Researcher: The target is a Nocardia protein containing a resolvase/invertase-type recombinase catalytic domain: MTFLALGYLRTDVSRQQREWDEARIRSLARRLGYDLADTIACDADDPVQVQRLMETVHELDVEAVIVPTADHFDEHTVPAELIKVTDVITVAPEQTFARWSTGALPRHD

The starting binder is this nanobody: DVQLQESGGGLVQAGGSLRLSCAASGSILSFHMVGWWRQAPGKEREFVARINNGEITYLADSVKGRFTISIDSAENTLALQMNRLKPEDTAVYYCFALRGRAYWGQGTQVTVSS

Predicted structure:
Amino acid sequence: MTFLALGYLRTDVSRQQREWDEARIRSLARRLGYDLADTIACDADDPVQVQRLMETVHELDVEAVIVPTADHFDEHTVPAELIKVTDVITVAPEQTFARWSTGALPRHD
Amino acid sequence: DVQLQESGGGLVQAGGSLRLSCAASGSILSFHMVGWWRQAPGKEREFVARINNGEITYLADSVKGRFTISIDSAENTLALQMNRLKPEDTAVYYCFALRGRAYWGQGTQVTVSS
């Protein structure tokens, strides 16, 4: 039994604050009882940023992805495709986007 | 470009021991996590043991007290010492390393006969 987590950040968003962002990801992971395996850092030019993150999530059965803020995702929004496969936790503000199992069901039209 | 190669698998009787090794093409200590997963026929791959940040070890409940994971920095290898082996430990054992992405070895077969 281990609550495995990954950190995620974009270097073009963190910029000079990268070490601070990595540190606060580690601190939050520890407070919430996650074992933080790595922080995945992507730059603006990476064409498969979220896809690569999701591949690692699947391979390691990751329970949560921890990010400094939602600004690290396109449109400043946590991607629905990521929440479908893992919890996403922002550090500031501290917020959990639970995998849809928190009562949300896929829509059928 | 990381390459991982497992060795040390084989056939052993229940109660016996095996030591698996994993050689890495780059420095094993440069990875944020290294470890072992295993997959038995017809089952999902399952976690066995890992070392985070070169120091903090984790073991699956099913192997605690029987398996030990370690890094030999002089030989640049990850090792899994498996004692008191049981038939349910039979699986292909995969070496694993994480640094920005996951890297997997090709696997080594461990077969434990009764």

Where do they meet?

Modeller: Numbering each chain sequentially, the binder's CDR1 and CDR2 reach the target's Leu4 and a loop carrying Asp35, Ala37 and Asp38. CDR3 touches that loop too and, with the framework, meets a target helix at Glu59 and Leu60. All structures and outcomes here are computed predictions, not laboratory measurements.

Researcher: What about M33F, Y58F and L98V in the binder? Met33 rests on target Leu4 and Ala37, Tyr58 on Asp35, and Leu98 on Ala37, Asp38 and Leu60.

Modeller: Predicted binding is reduced, and no reliable pose emerges. Reshaping several packing residues may spoil the fit.

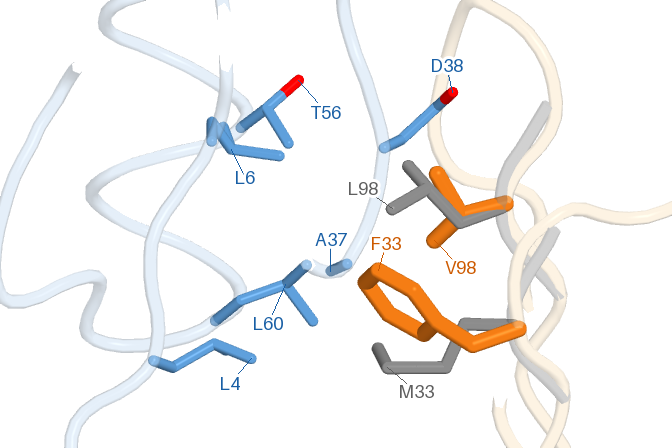
L98V and M33F near target Leu4, Ala37 and Leu60, with old side chains gray, new ones orange and target residues blue. Dashes in these pictures mark polar contacts in a single prediction; some don't hold up in repeat predictions, and the text doesn't count them.

Researcher: And N52D with G100L? Asn52 hydrogen-bonds to target Asp35, and Gly100's backbone to Asp38.

Modeller: The design ranks worse, its placement uncertain. Aspartate brings like charge toward Asp35, and leucine may restrict a backbone shape that glycine allows.

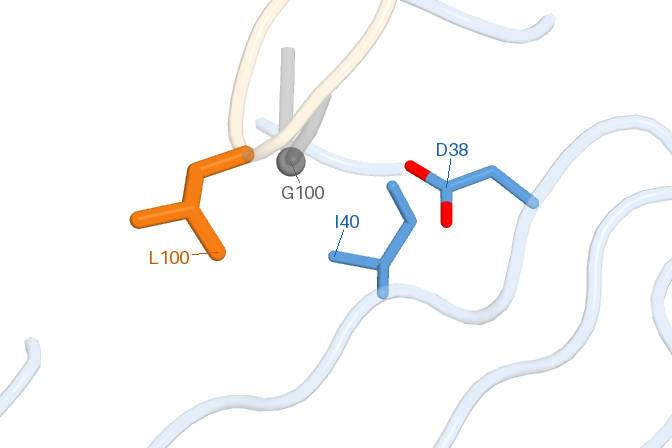
G100L beside target Asp38 and Ile40.

Researcher: L98A and A102G? Leu98 spans the target's loop and Leu60, while Ala102 grazes Thr56 and Glu59.

Modeller: Predicted affinity falls, without a dependable pose. Both changes remove carbon, probably leaving the interface underfilled.

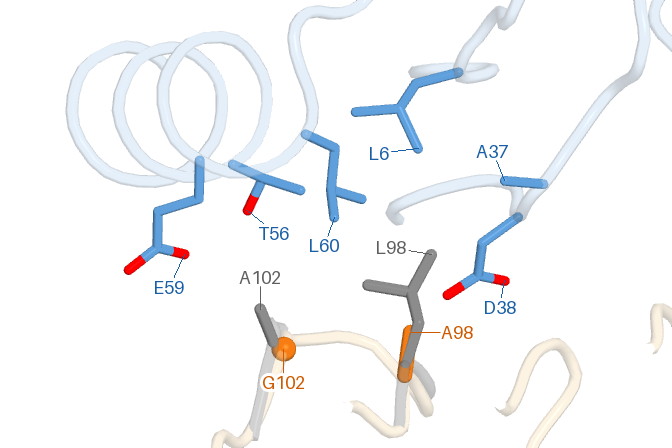
L98A and A102G near target Ala37, Thr56 and Leu60.

Researcher: Y58N and F96Y? Tyr58 lies against target Asp35, and Phe96 against Leu60.

Modeller: That is a predicted loss, with the docking unresolved. Losing a ring at 58 or adding a hydroxyl near the target's leucine could be responsible.

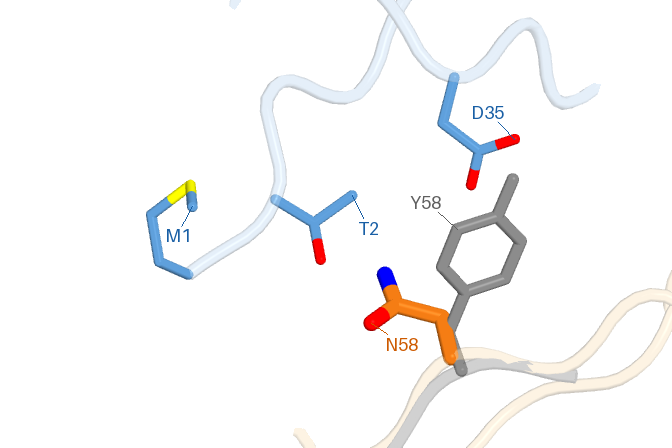
Y58N near target Thr2 and Asp35.

Researcher: N52L, T57I and G100L? Asn52 and Gly100 bond to the target's aspartates, and Thr57 has no consistent contact.

Modeller: They are predicted to weaken binding. The pose is doubtful, though a leucine side chain cannot supply Asn52's hydrogen bond.

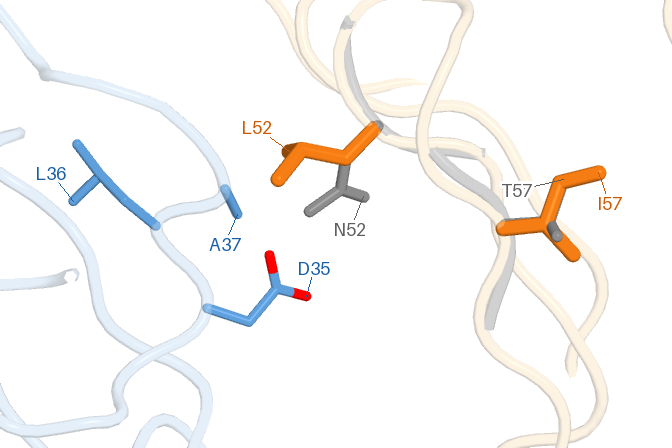
N52L and T57I near target Asp35, Leu36 and Ala37.

Researcher: F96E and A102R? Phe96 covers target Leu60, and Ala102 only brushes the same helix.

Modeller: This design ranks worse and finds no convincing pose. Charged groups are probably unwelcome around the nonpolar Leu60.

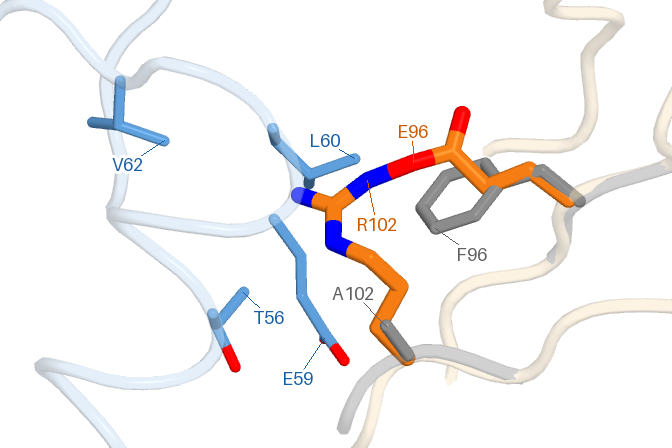
A102R and F96E near target Thr56, Glu59 and Leu60.

Researcher: R50S and R101T? Arg50 forms a salt bridge with target Asp35, and Arg101 skims Thr56.

Modeller: Predicted binding is reduced, with no trustworthy pose. Losing the salt bridge is the likelier cause, since serine is short and uncharged.

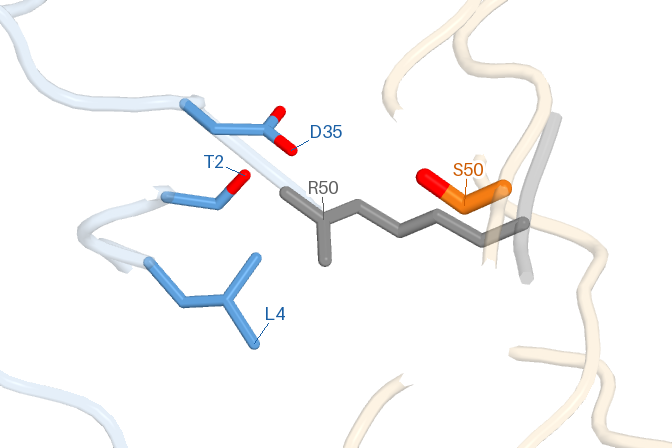
R50S near target Thr2, Leu4 and Asp35.

Researcher: What about G54D? Gly54, in CDR2, has no consistent target contact.

Modeller: That is a large predicted gain, and the working design now carries G54D. Asp54 makes no regular contact either, but binder Trp37 now reaches target Asp61, and Tyr58 reaches Thr2. The change may settle CDR2, although the contacts do not explain the gain's size.

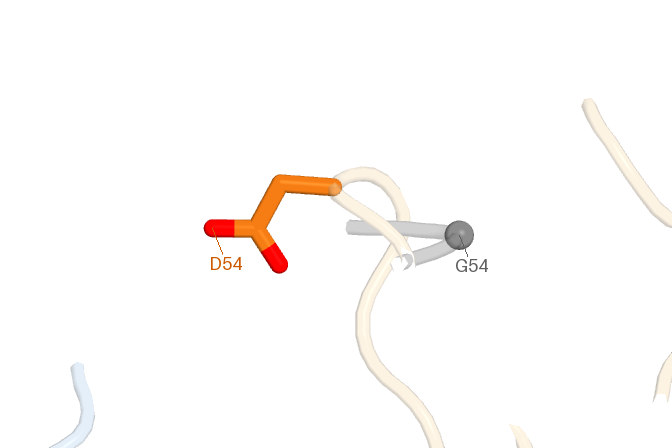
G54D, with no target residue close enough to be drawn.

Researcher: M33L, R99N and G100S? Met33 sits on target Leu4 and Ala37, Arg99 grazes Asp38, and Gly100 bonds to it.

Modeller: Predicted affinity falls sharply, and the pose becomes uncertain. The target's loop may need methionine's flexible reach or glycine's backbone freedom.

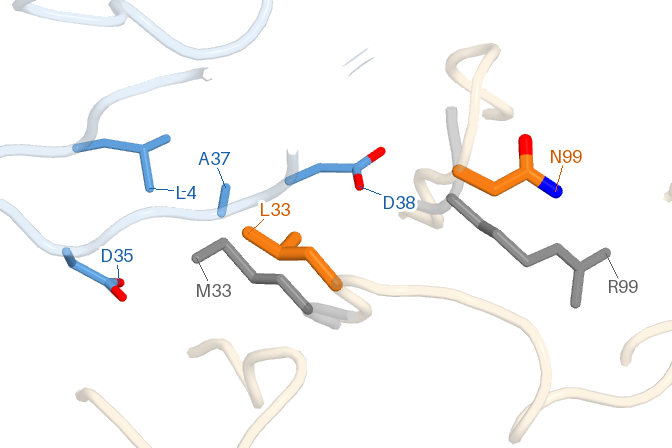
M33L and R99N near target Leu4, Ala37 and Asp38.

Researcher: R50H and G100N? Besides bridging to target Asp35, Arg50 now bonds to Thr2's backbone and lies on Leu4. Gly100 still bonds to Asp38.

Modeller: The pair ranks worse. His50 offers only a hydrogen bond to Asp35, and Asn100 loses the Asp38 bond, just brushing target Arg52. Binder Arg101 gains contact with Arg52, but Leu98 leaves Ala37 and Asp38. The hold on the target's loop seems to loosen.

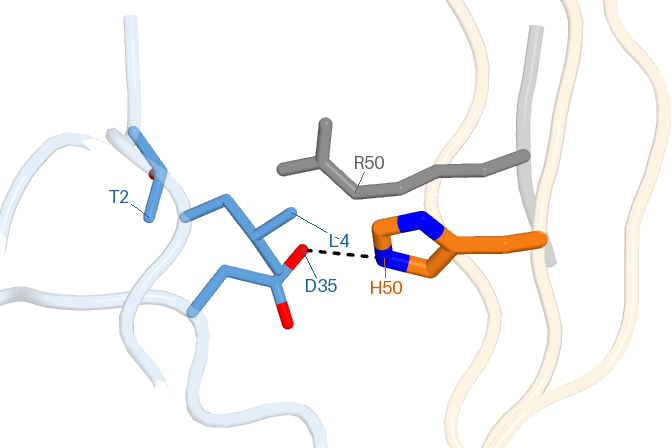
R50H near target Thr2, Leu4 and Asp35.

Researcher: Y58F and R101K? Tyr58 rests on target Thr2 and Asp35, and Arg101 hardly reaches Thr56.

Modeller: Predicted binding is reduced. Both replacements keep the same contacts, so the reason is unclear.

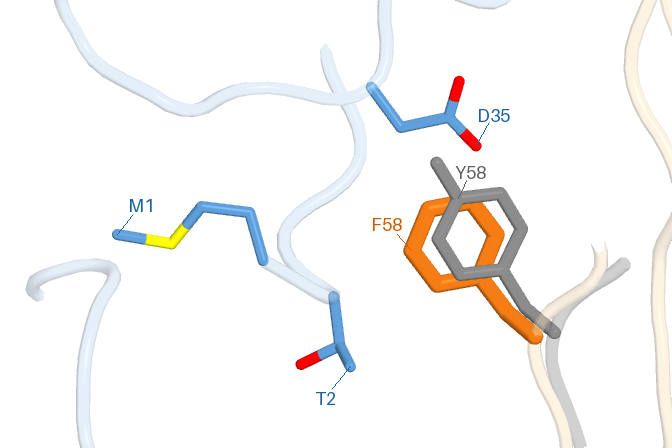
Y58F beside target Thr2 and Asp35.

Researcher: And Y58W with R101K, replacing those same residues?

Modeller: The predicted loss is large. Trp58 keeps the packing and adds a hydrogen bond to target Thr2, while Lys101 still skims Thr56. Since both designs share R101K, tryptophan accounts for the extra drop, perhaps through its bulk.

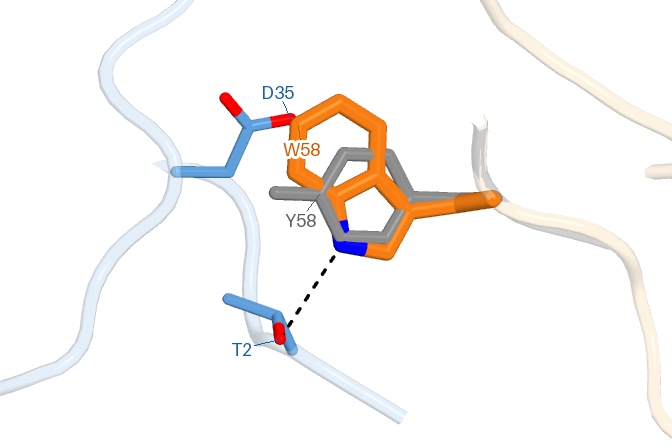
Y58W beside target Thr2 and Asp35.

Researcher: R50P, Y58S and R99F? Arg50 and Tyr58 both meet target Thr2 and Asp35, and Arg99 lightly touches Asp38.

Modeller: This ranks far worse, with no reliable placement. Proline removes the salt bridge and may distort the binder's strand, while serine gives up the ring.

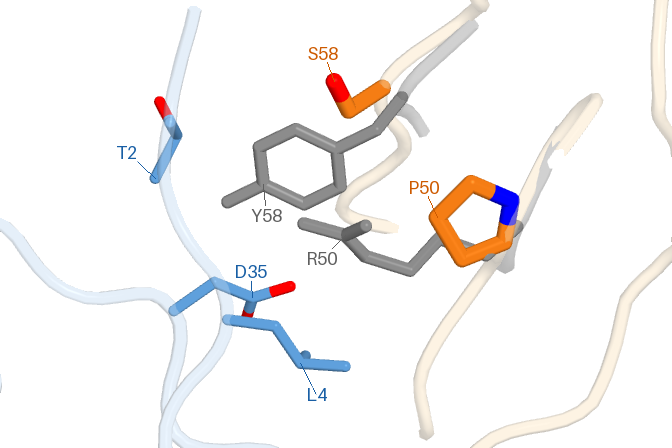
R50P and Y58S near target Thr2, Leu4 and Asp35.

Researcher: M33S and F96I? Met33 covers target Leu4 and Ala37, and Phe96 covers Leu60.

Modeller: They are predicted to weaken binding greatly, leaving the pose unsettled. Smaller side chains probably uncover both nonpolar patches.

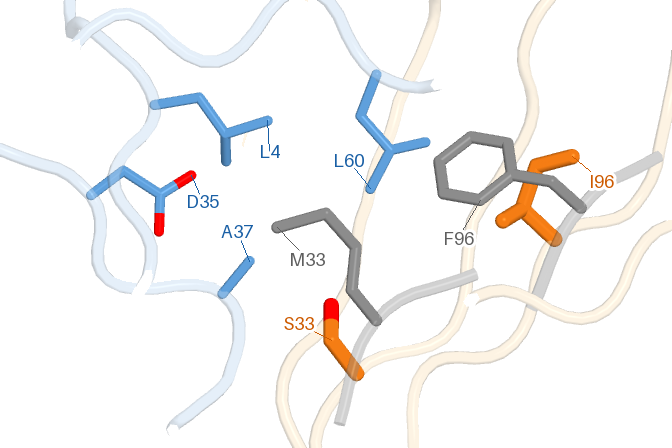
M33S and F96I near target Leu4, Ala37 and Leu60.

Researcher: N52D, L98I and A102L? Asn52 bonds to target Asp35, Leu98 touches Ala37, Asp38 and Leu60, and Ala102 grazes the helix.

Modeller: Predicted binding is improved, and all three enter the working design. Leu102 nestles against target Thr56, Glu59 and Leu60, while Ile98 keeps Ala37 and Asp38 but leaves Leu60. Binder Asp54 gains a salt bridge to target Arg30. These additions may outweigh the like charges of binder Asp52 and target Asp35, though no change is isolated.

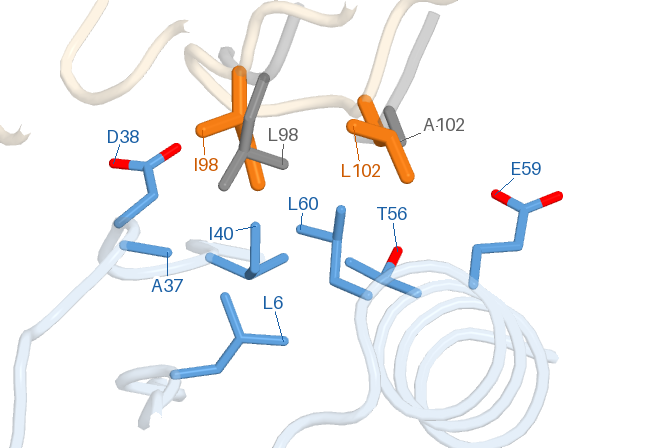
L98I and A102L near target Ala37, Asp38, Thr56, Glu59 and Leu60.

Researcher: L102T alone? Leu102 lies against target Thr56, Glu59 and Leu60.

Modeller: Predicted affinity falls steeply, and no dependable pose remains. Threonine is shorter, polar and branched near the backbone, so it probably fits this helix face poorly.

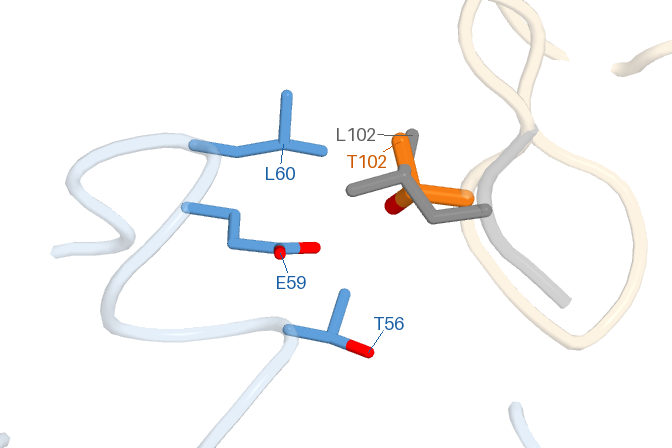
L102T near target Thr56, Glu59 and Leu60.

Researcher: R50T and R101N? Arg50 engages target Thr2, Leu4 and Asp35, while Arg101 now brushes target Arg52.

Modeller: That ranks far worse, and the docking is uncertain. Threonine lacks arginine's reach and charge, which likely matters more than the marginal contact at 101.

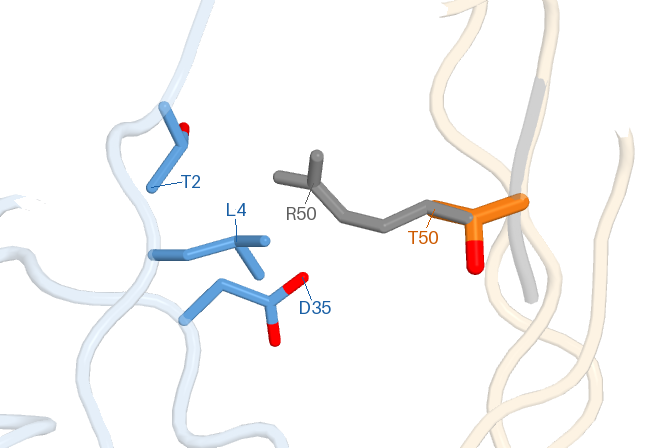
R50T near target Thr2, Leu4 and Asp35.

Researcher: D52N and R101T? Binder Asp52 sits against target Asp35, and Arg101 skims target Arg52.

Modeller: This is a predicted gain, and both join the working design. Asn52 regains its hydrogen bond to Asp35, while Thr101 only brushes target Arg52. Each change removes a charge near a like one, so either could help.

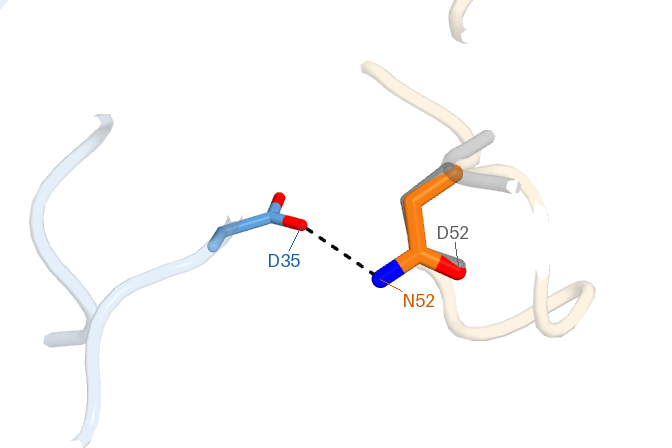
D52N beside target Asp35.

Researcher: Which design is best overall?

Modeller: That one, which ranks far better than the start and has a confident predicted interface. It carries G54D, L98I, R101T and A102L: DVQLQESGGGLVQAGGSLRLSCAASGSILSFHMVGWWRQAPGKEREFVARINNDEITYLADSVKGRFTISIDSAENTLALQMNRLKPEDTAVYYCFAIRGTLYWGQGTQVTVSS

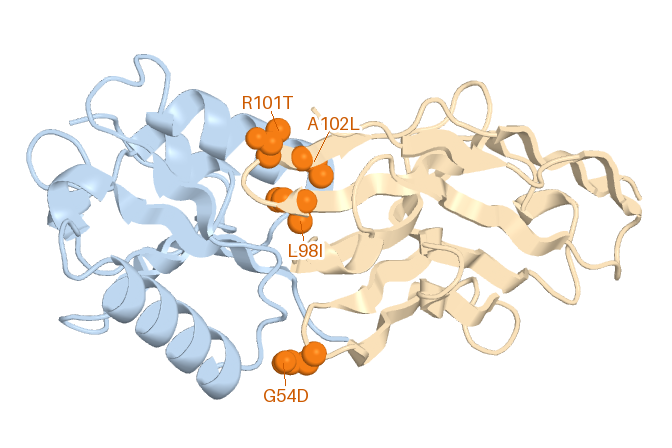
The whole final complex, with the target pale blue, the binder pale orange and side chains that differ from the start as orange spheres.

Researcher: What does this target want from a binder?

Modeller: The predictions favor hydrogen-bond donors for its acidic loop. Binder Arg50 and Asn52 hold target Asp35, with Tyr58's ring alongside, while His32 and Gly100's backbone hold Asp38. Gly100 also bonds to target Arg52.

They favor nonpolar cover elsewhere: binder Met33 on target Leu4 and Ala37, Ile98 on Ala37, and Phe96, Leu102, Trp37 and Trp104 around Leu60. Binder Arg45 and Trp104 add hydrogen bonds to target Glu59. Aspartate at binder position 54 gives a large predicted gain for uncertain reasons.

They disfavor threonine at 102 and tryptophan at 58, and probably an acid facing Asp35. Every design replacing Met33, Arg50, Phe96 or Gly100 also ranks worse, though always with other changes present.